# A helical minibinder against an insect sushi domain protein

We start with a 64-residue minibinder that lays two helices against a sushi domain-containing protein from Neoptera.

The target sequence: MRVAAVLCPPPLPPVNGRLVDEGPHYQVGSTVQFTCNERHQLVGESSIVCTETGFWSHPPPFCKARCPYPGDPEHGRIAPVKFSYEPGDHLKVTCATGYVVKMEARSPQCRVDGTWSEKVPECRSYRDV

The starting binder: SKYLPIGQRLEKMIDYLEYKIDMSSSFRDRRRYRRMLMIAKEMSAIVFPLYKVALREARRRAAQ

The two are predicted to dock like this:
Amino acid sequence: MRVAAVLCPPPLPPVNGRLVDEGPHYQVGSTVQFTCNERHQLVGESSIVCTETGFWSHPPPFCKARCPYPGDPEHGRIAPVKFSYEPGDHLKVTCATGYVVKMEARSPQCRVDGTWSEKVPECRSYRDV
Amino acid sequence: SKYLPIGQRLEKMIDYLEYKIDMSSSFRDRRRYRRMLMIAKEMSAIVFPLYKVALREARRRAAQ
């Protein structure tokens, strides 16, 4: 029996994410859904429900930035190879025999916003330099 | 390529399982999640080489 309405506190949106619907009051049985911004992966429970205890069923999720796998350049390969990368990850390029990366080329680094700092450098024939 | 969606789902599952291990207070639950995590990582290691080959082939066909 509910003597008085039990409410759950409004959850804070995760960094780089948002609540789908916001309200000032969440009663028992109310659900909150979360989404992450572009280039961020939701980790945790994407939906939580207000329980009879006045606590949410789970803590809010967090949004983890991810950079996409860019693929190998022509006449070369990148390392390490992963389906996606975390902020701070660097890519190294190894060119095939007879090809080099320009001396000025910078290695791509995954930024905190889930974008690469640079495009993967080209492996160019050293005879074309 | 069909392997990219599969790989992305596996990475999502790996992230979730790592989170559950960190959040679990039960030794039994953490052990269960670790076992599941090991399997997911093994599946990802199988799928990624297939994706890389498929991507290289797709790029070769596009260049013709």
């Amino acid at each position: 029996m509910r003597v008085a309405a039990v409410l759950c506190p409004p959850p804070l949106p995760p960094v780089n994410g948002r609540l789908v619907d916001e309200g000032p009051h969440y009663q028992v049985g109310s659900t909150v859904q979360f989404t992450c911004n572009e280039r961020h992966q939701l980790v945790g429970e994407s939906s939580i429900v207000c329980t009879e205890t006045g606590f949410w069923s789970h803590p809010p999720p967090f949004c983890k930035a991810r950079c996409p796998y860019p693929g190998d350049p022509e006449h070369g390969r990148i390392a390490p190879v992963k389906f996606s990368y975390e902020p701070g990850d660097h890519l190294k390029v190894t060119c095939a025999t007879g090809y080099v990366v320009k001396m000025e080329a910078r290695s791509p680094q995954c930024r905190v916003d889930g974008t690469w700092s640079e495009k993967v450098p080209e492996c160019r024939s050293y005879r074309d330099v | 390529s069909k392997y990219l969606p599969i790989g992305q789902r596996l990475e999502k599952m790996i992230d979730y399982l790592e989170y559950k291990i960190d959040m679990s207070s039960s030794f039994r639950d953490r052990r269960r999640y670790r076992r599941m995590l090991m399997i997911a990582k093994e599946m990802s290691a199988i799928v990624f080489p297939l994706y890389k080959v498929a991507l290289r082939e797709a790029r070769r066909r596009a260049a013709q």

Helix 1 runs past the target's Gln41, Val43, Gly44 and Glu45 and reaches its Lys64 and Arg66. Helix 2 covers target loops carrying Tyr69, Asp72 and Val81, and both helices meet the target's Phe83. Every structure and outcome here is computed, not measured. Each variant is built on the best design so far, our working design, and compared with it.

## The two helices around the target's Phe83

Let's change the binder's glutamate 11 to leucine and lysine 52 to glutamate. Glu11 pairs with the target's Arg66, touches Phe83 and hydrogen-bonds to Ser84, while Lys52 pairs with Asp72. With these mutations, predicted affinity falls. The model cannot place the binder reliably, perhaps because both salt bridges are removed and an acid would now face Asp72.

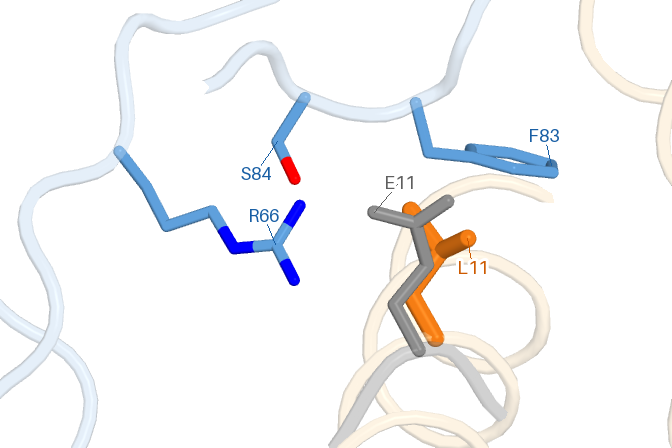
Glutamate 11 to leucine, overlaid on the earlier pose near Arg66, Phe83 and Ser84, with the old side chain gray, the new one orange and target residues blue. Only one of the repeated predictions is pictured each time, with dashes for its possible hydrogen bonds; the description keeps to bonds found in a majority of the models.

Next, take glutamate 11 to methionine and phenylalanine 48 to tryptophan. Phe48 nestles among the target's Tyr69, Val81, Lys82 and Phe83. This binder is predicted to bind more weakly, and its placement is uncertain. Tryptophan may be too bulky here, though losing Glu11's polar contacts could also matter.

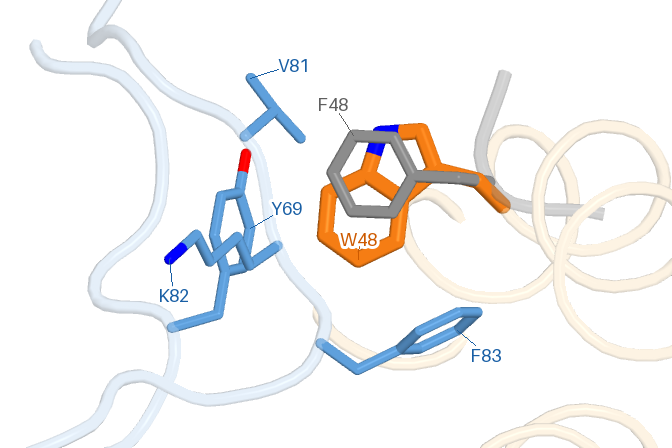
Phenylalanine 48 to tryptophan, with the target's Tyr69, Val81, Lys82 and Phe83.

Now we change lysine 12 to glutamate and aspartate 15 to asparagine. Lys12 rests against the target's Gln41, and Asp15 touches Val43 and pairs with Lys64 and Arg66. According to the model, binding is essentially unaffected. Glu12 only grazes Gln41, but Asn15 hydrogen-bonds to it, which may offset the lost salt bridges. We keep the starting design.

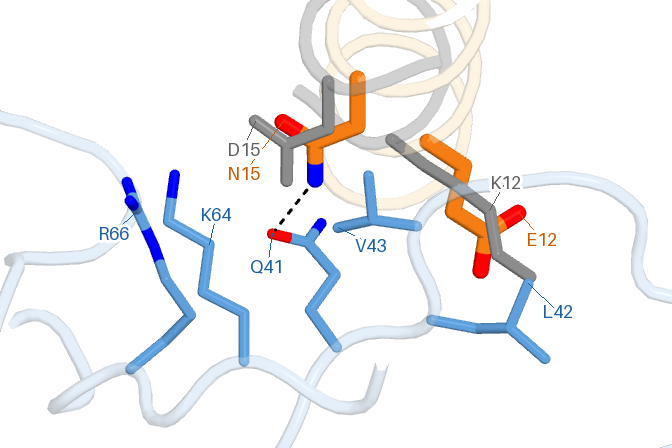
Aspartate 15 to asparagine and lysine 12 to glutamate, near the target's Gln41, Val43, Lys64 and Arg66.

What about tyrosine 19 to leucine with arginine 59 to valine? Tyr19 lies over the target's Val43, Gly44 and Phe62, and Arg59 hydrogen-bonds to the backbone of Asp72. We'd expect weaker binding than the working design's. No dependable pose emerges; plausibly leucine covers less surface than the ring, and valine cannot make the hydrogen bond.

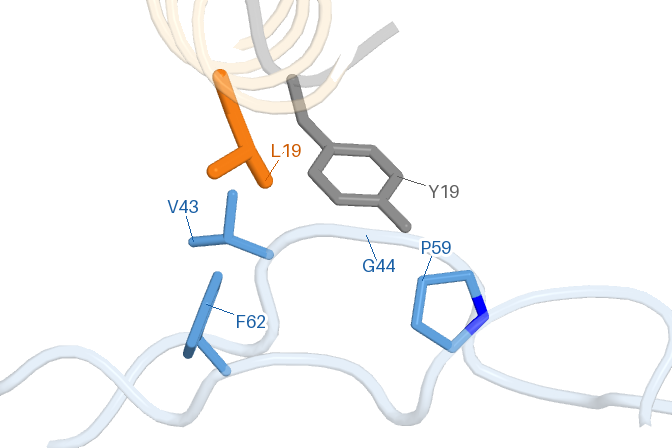
Tyrosine 19 to leucine, with the target's Val43, Gly44, Pro59 and Phe62.

We return to the binder's acid facing Lys64 and Arg66, changing aspartate 15 to glutamate. The prediction is that this binder will hold on about as tightly as before. Glu15 keeps both salt bridges and hydrogen-bonds to Gln41, but approaches the target's negative Glu86. These effects may cancel, and Asp15 stays.

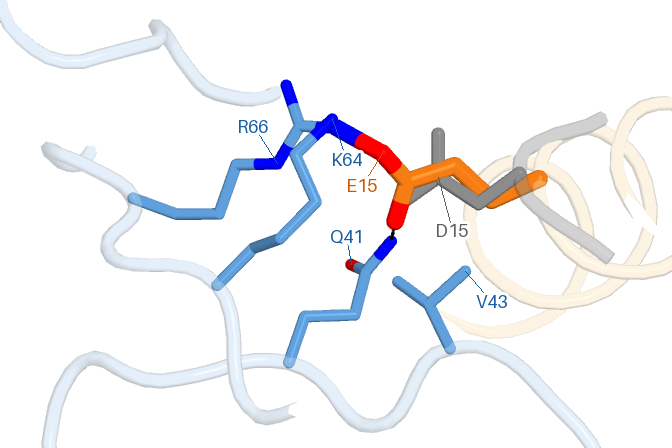
Aspartate 15 to glutamate, with the target's Gln41, Val43, Lys64 and Arg66.

Consider glutamate 11 to tyrosine with arginine 56 to glutamine. Glu11 contacts the target's Arg66, Phe83 and Ser84, while Arg56 just brushes Asp72. Here, modelled affinity stays put. Tyr11 leans on Phe83 and Gln56 has no lasting contact. Ring contact may replace the lost polar bonds, but the working design is unchanged.

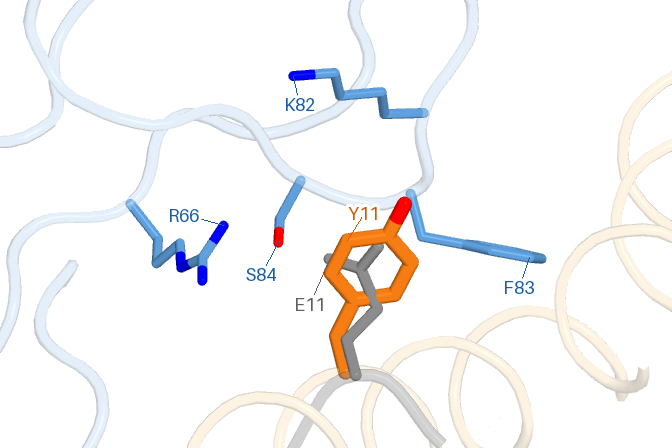
Glutamate 11 to tyrosine, with the target's Arg66, Lys82, Phe83 and Ser84.

## The charged residues on either side

Now take glutamate 11 to aspartate and lysine 52 to arginine, changing the partners of the target's Arg66 and Asp72 but keeping their charges. This binder is predicted to bind more strongly, and it becomes our working design. Asp11 keeps only the bond to Ser84. Arg52 retains the Asp72 salt bridge and hydrogen-bonds to Tyr69, despite the target's positive Arg77 nearby. Arginine's broad tip may suit two partners at once, though we cannot separate the mutations.

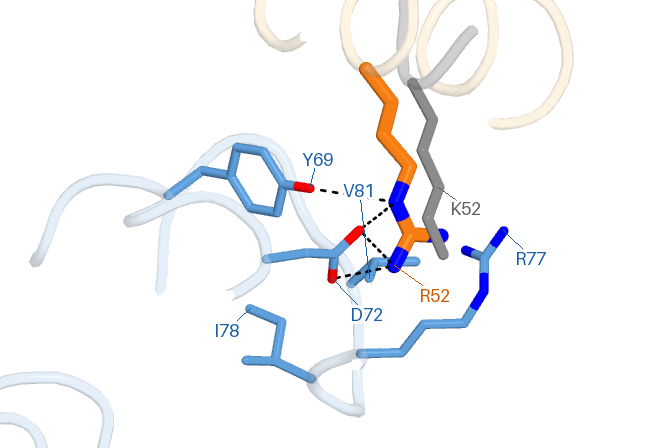
Lysine 52 to arginine, with the target's Tyr69, Asp72, Arg77, Ile78 and Val81.

The next mutation is glutamate 18 to lysine, at a helix 1 position near the target's Glu86. According to the model, it increases binding, so we carry it forward. Lys18 has no lasting target contact, although the binder's Asp11 gains a hydrogen bond to Gln41. The likely benefit is relief of repulsion between two acids.

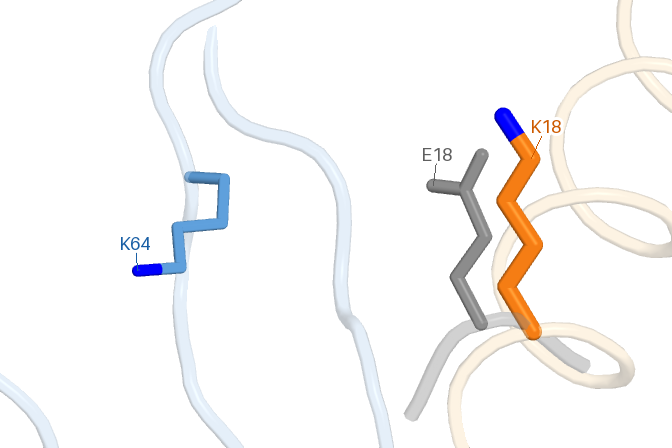
Glutamate 18 to lysine, with the target's Lys64.

Let's try aspartate 11 to glutamine and aspartate 15 to lysine. Both aspartates hydrogen-bond to the target's Gln41; Asp11 also bonds to Ser84, and Asp15 meets Val43 and Arg66. We'd expect much weaker binding from this variant. The model finds no trustworthy arrangement, possibly because two acids are gone and a positive charge would face Arg66.

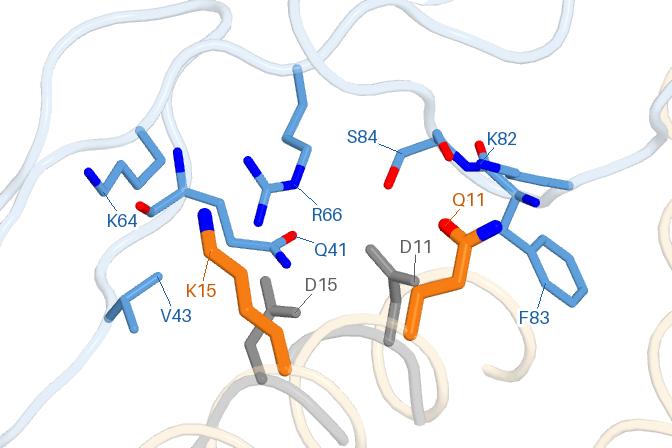
Aspartate 15 to lysine and aspartate 11 to glutamine, overlaid on the earlier pose near the target's Gln41, Arg66 and Ser84.

Here we change aspartate 11 to serine and tyrosine 51 to valine. Asp11 links the target's Gln41 and Ser84, while Tyr51 touches Tyr69 and Phe83. This binder will probably bind less tightly, the model says. Ser11 reaches only Ser84 and Val51 only Phe83, so both may be too short to span their partners.

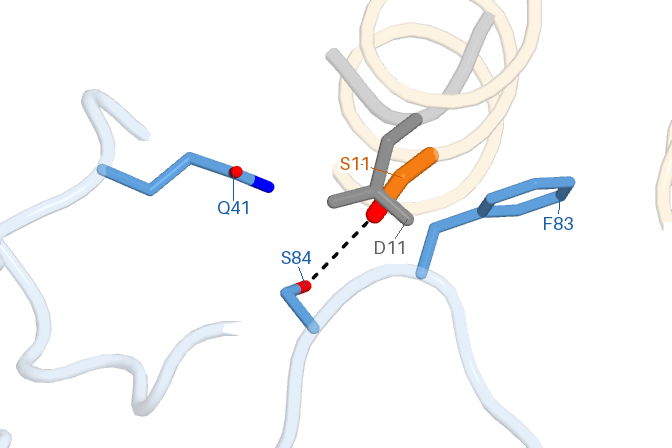
Aspartate 11 to serine, with the target's Gln41, Phe83 and Ser84.

Now pair aspartate 11 to lysine with methionine 43 to isoleucine. Unlike Asp11, the binder's Met43 has no regular contact with the target. Predicted affinity drops sharply. Ile43 also stays clear, while Lys11 loses the hydrogen bonds and sits near the target's Arg66. That repulsion is the likelier cause, though position 43 could affect the binder's fold.

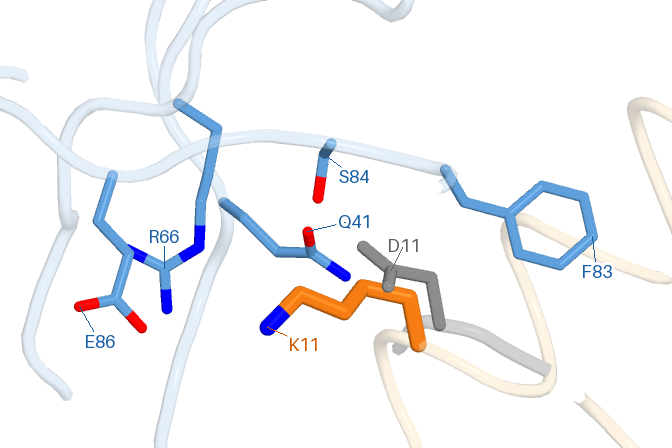
Aspartate 11 to lysine, with the target's Gln41, Arg66, Phe83, Ser84 and Glu86.

Next come aspartate 15 to methionine and phenylalanine 48 to aspartate, altering the partner of the target's Arg66 and the ring between its Tyr69 and Phe83. This binder is predicted to bind far more weakly, with no settled position. Burying a charge among nonpolar groups is probably costly, and methionine cannot make Asp15's salt bridge.

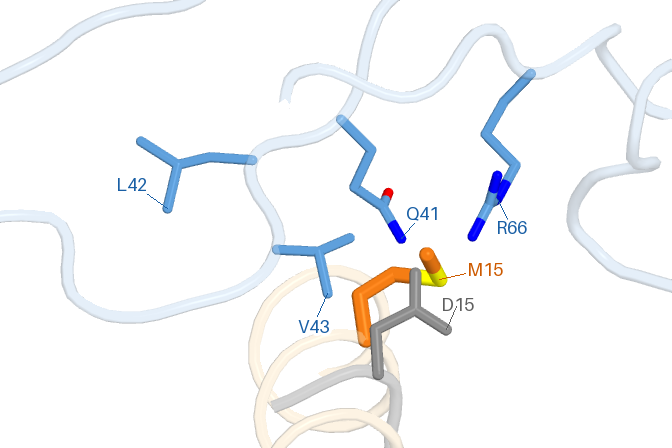
Aspartate 15 to methionine, overlaid on the earlier pose near the target's Gln41, Leu42, Val43 and Arg66.

## The target's Asp72 loop and Glu45

On helix 2, we change leucine 55 to arginine. Leu55 rests on the target's Tyr69. According to the model, this decreases binding. Arg55 still touches Tyr69 and hydrogen-bonds to the backbone of Pro70, but the binder's Arg59 loses its own bond to Pro70, and Asp11 lets go of Gln41. The new arginine may simply displace its neighbor.

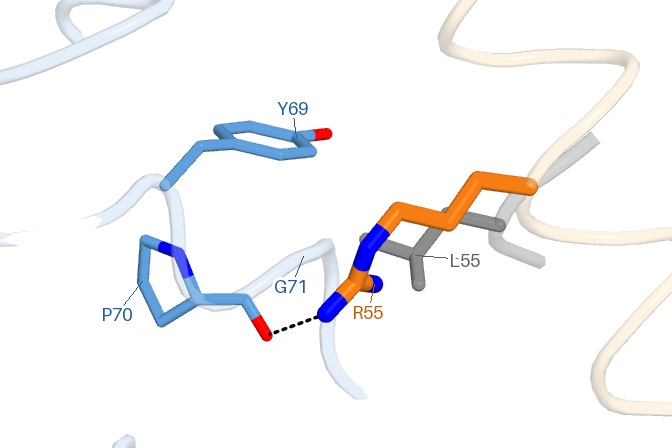
Leucine 55 to arginine, with the target's Tyr69, Pro70 and Gly71.

Further along, take arginine 56 to leucine and arginine 59 to histidine. In the working design, Arg56 now pairs with the target's Asp72, and Arg59 bonds to Pro70's backbone. We'd expect weaker binding here. Neither replacement keeps a regular contact, suggesting that this loop favors long, positive side chains.

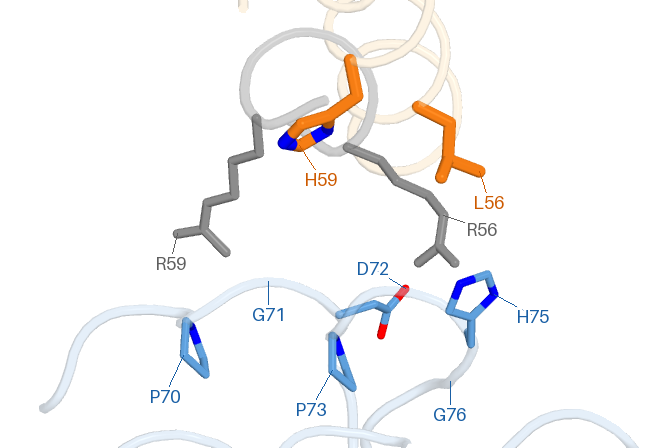
Arginine 56 to leucine and arginine 59 to histidine, beside the target's Pro70, Gly71 and Asp72.

Back on helix 1, we try lysine 20 to isoleucine. Lys20 forms a salt bridge with the target's Glu45. This binder is expected to bind less tightly. Ile20 finds no partner, and Asp11's bond to Gln41 also goes. With just one mutation, the lost charge pair is the simplest explanation.

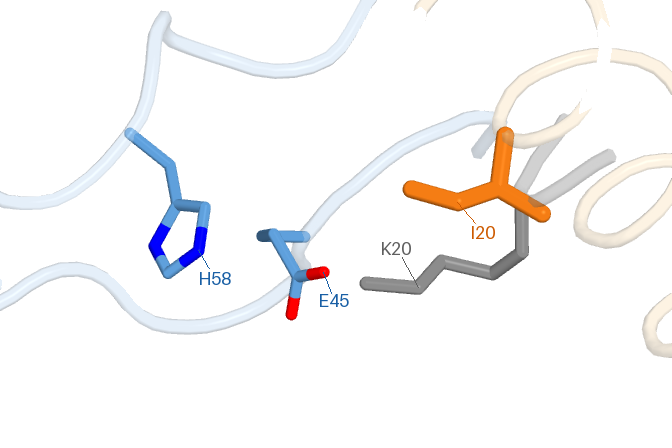
Lysine 20 to isoleucine, with the target's Glu45 and His58.

Now combine valine 47 to leucine with arginine 56 to leucine. Val47 only skims the target's Phe83, while Arg56 pairs with Asp72. Computed affinity goes down. Leu47 makes fuller contact with Phe83, but Leu56 has no partner, and several polar contacts rearrange. The salt bridge may matter more now than when glutamine replaced an Arg56 that hardly reached Asp72.

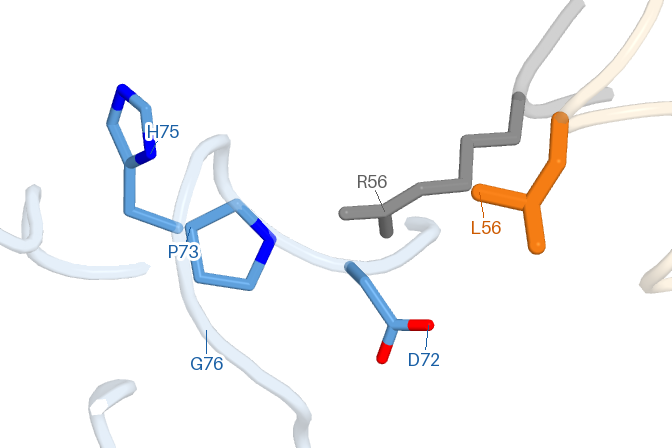
Arginine 56 to leucine, with the target's Asp72, Pro73, His75 and Gly76.

## Between the target's Phe83 and Gly44

Let's take glycine 7 to leucine and tyrosine 16 to arginine. Gly7 hardly reaches the target's Phe83, while Tyr16 lies against Gly44 and Glu45, hydrogen-bonding to the latter. This binder is predicted to bind more strongly, and both mutations go forward. The binder's Leu7, Leu4, Gln8 and Asp11 now gather on Phe83, while its Tyr51 loses contact with the target. Arg16 only grazes Gly44 and Ser46. Leucine, which also favors a helix more than glycine does, is the likelier contributor, but it isn't tested alone.

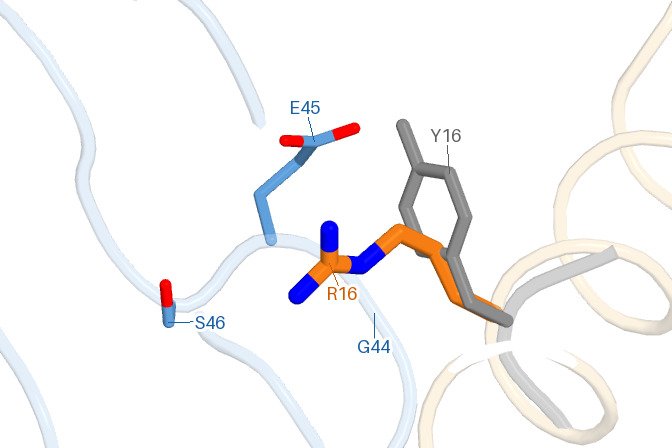
Tyrosine 16 to arginine, with the target's Gly44, Glu45 and Ser46.

Next we change lysine 12 to glutamine and phenylalanine 48 to glutamine. Lys12 touches the target's Gln41, and Phe48 sits between Tyr69 and Phe83. According to the model, binding decreases greatly, and no reliable pose remains. Since an earlier variant tolerated glutamate at 12, losing the ring at 48 is the likelier cause.

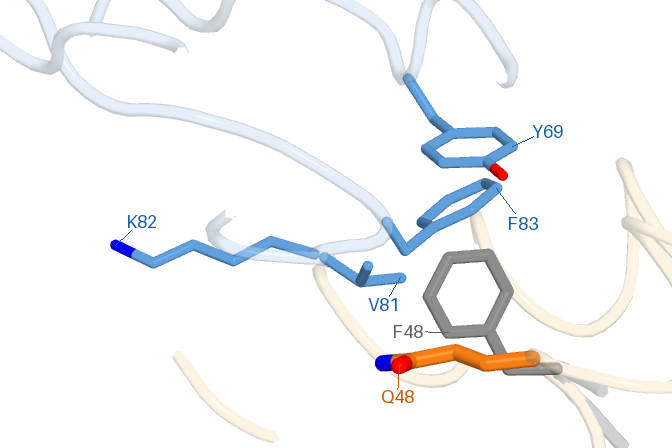
Phenylalanine 48 to glutamine, overlaid on the earlier pose near the target's Tyr69, Val81, Lys82 and Phe83.

Now take glutamine 8 to asparagine and arginine 16 to tyrosine. Gln8 touches the target's Phe83, while Arg16 skims Gly44 and Ser46. We'd expect stronger binding than the working design's, so we keep both. Asn8 still meets Phe83, and Tyr16 recovers its contacts with Gly44 and Glu45, hydrogen bond included. A flat ring probably suits the surface over a glycine, although Asn8 may contribute too.

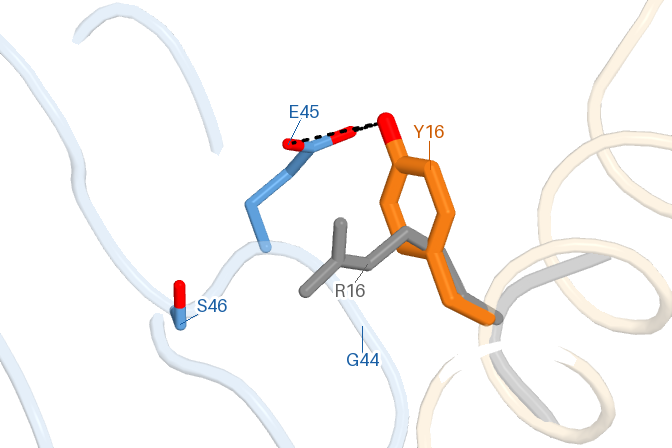
Arginine 16 to tyrosine, with the target's Gly44, Glu45 and Ser46.

## The whole interface

That variant is our overall best, with a confidently modelled interface and far stronger predicted binding than the start.

Its sequence: SKYLPILNRLDKMIDYLKYKIDMSSSFRDRRRYRRMLMIAKEMSAIVFPLYRVALREARRRAAQ

It carries glycine 7 to leucine, glutamine 8 to asparagine, glutamate 11 to aspartate, glutamate 18 to lysine and lysine 52 to arginine.

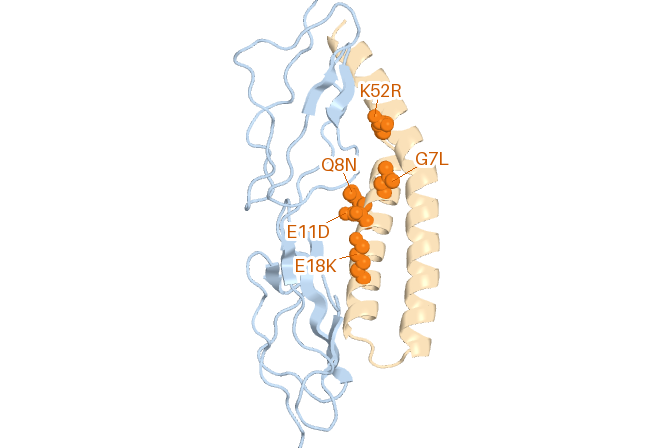
The final complex, with the target pale blue, the binder pale orange and side chains that differ from the start as orange spheres.

So what does this target want? The predictions favor enclosing its Phe83 with the binder's Leu4, Leu7, Asn8 and Phe48, with Leu55 against the target's Tyr69. On helix 1, they favor aspartate at 11 for the target's Gln41 and Ser84, an acid or asparagine at 15, tyrosines at 16 and 19 over Gly44, and lysine at 20 for Glu45. On helix 2, they favor arginines at 52, 56 and 59 along the Asp72 loop.

They argue against positive charge at binder positions 11 and 15, an acid at 18 or 52, arginine at 55, and a polar or larger replacement for Phe48. Most mutations came in pairs, so the clearest single-position evidence is at 15, 18, 20 and 55.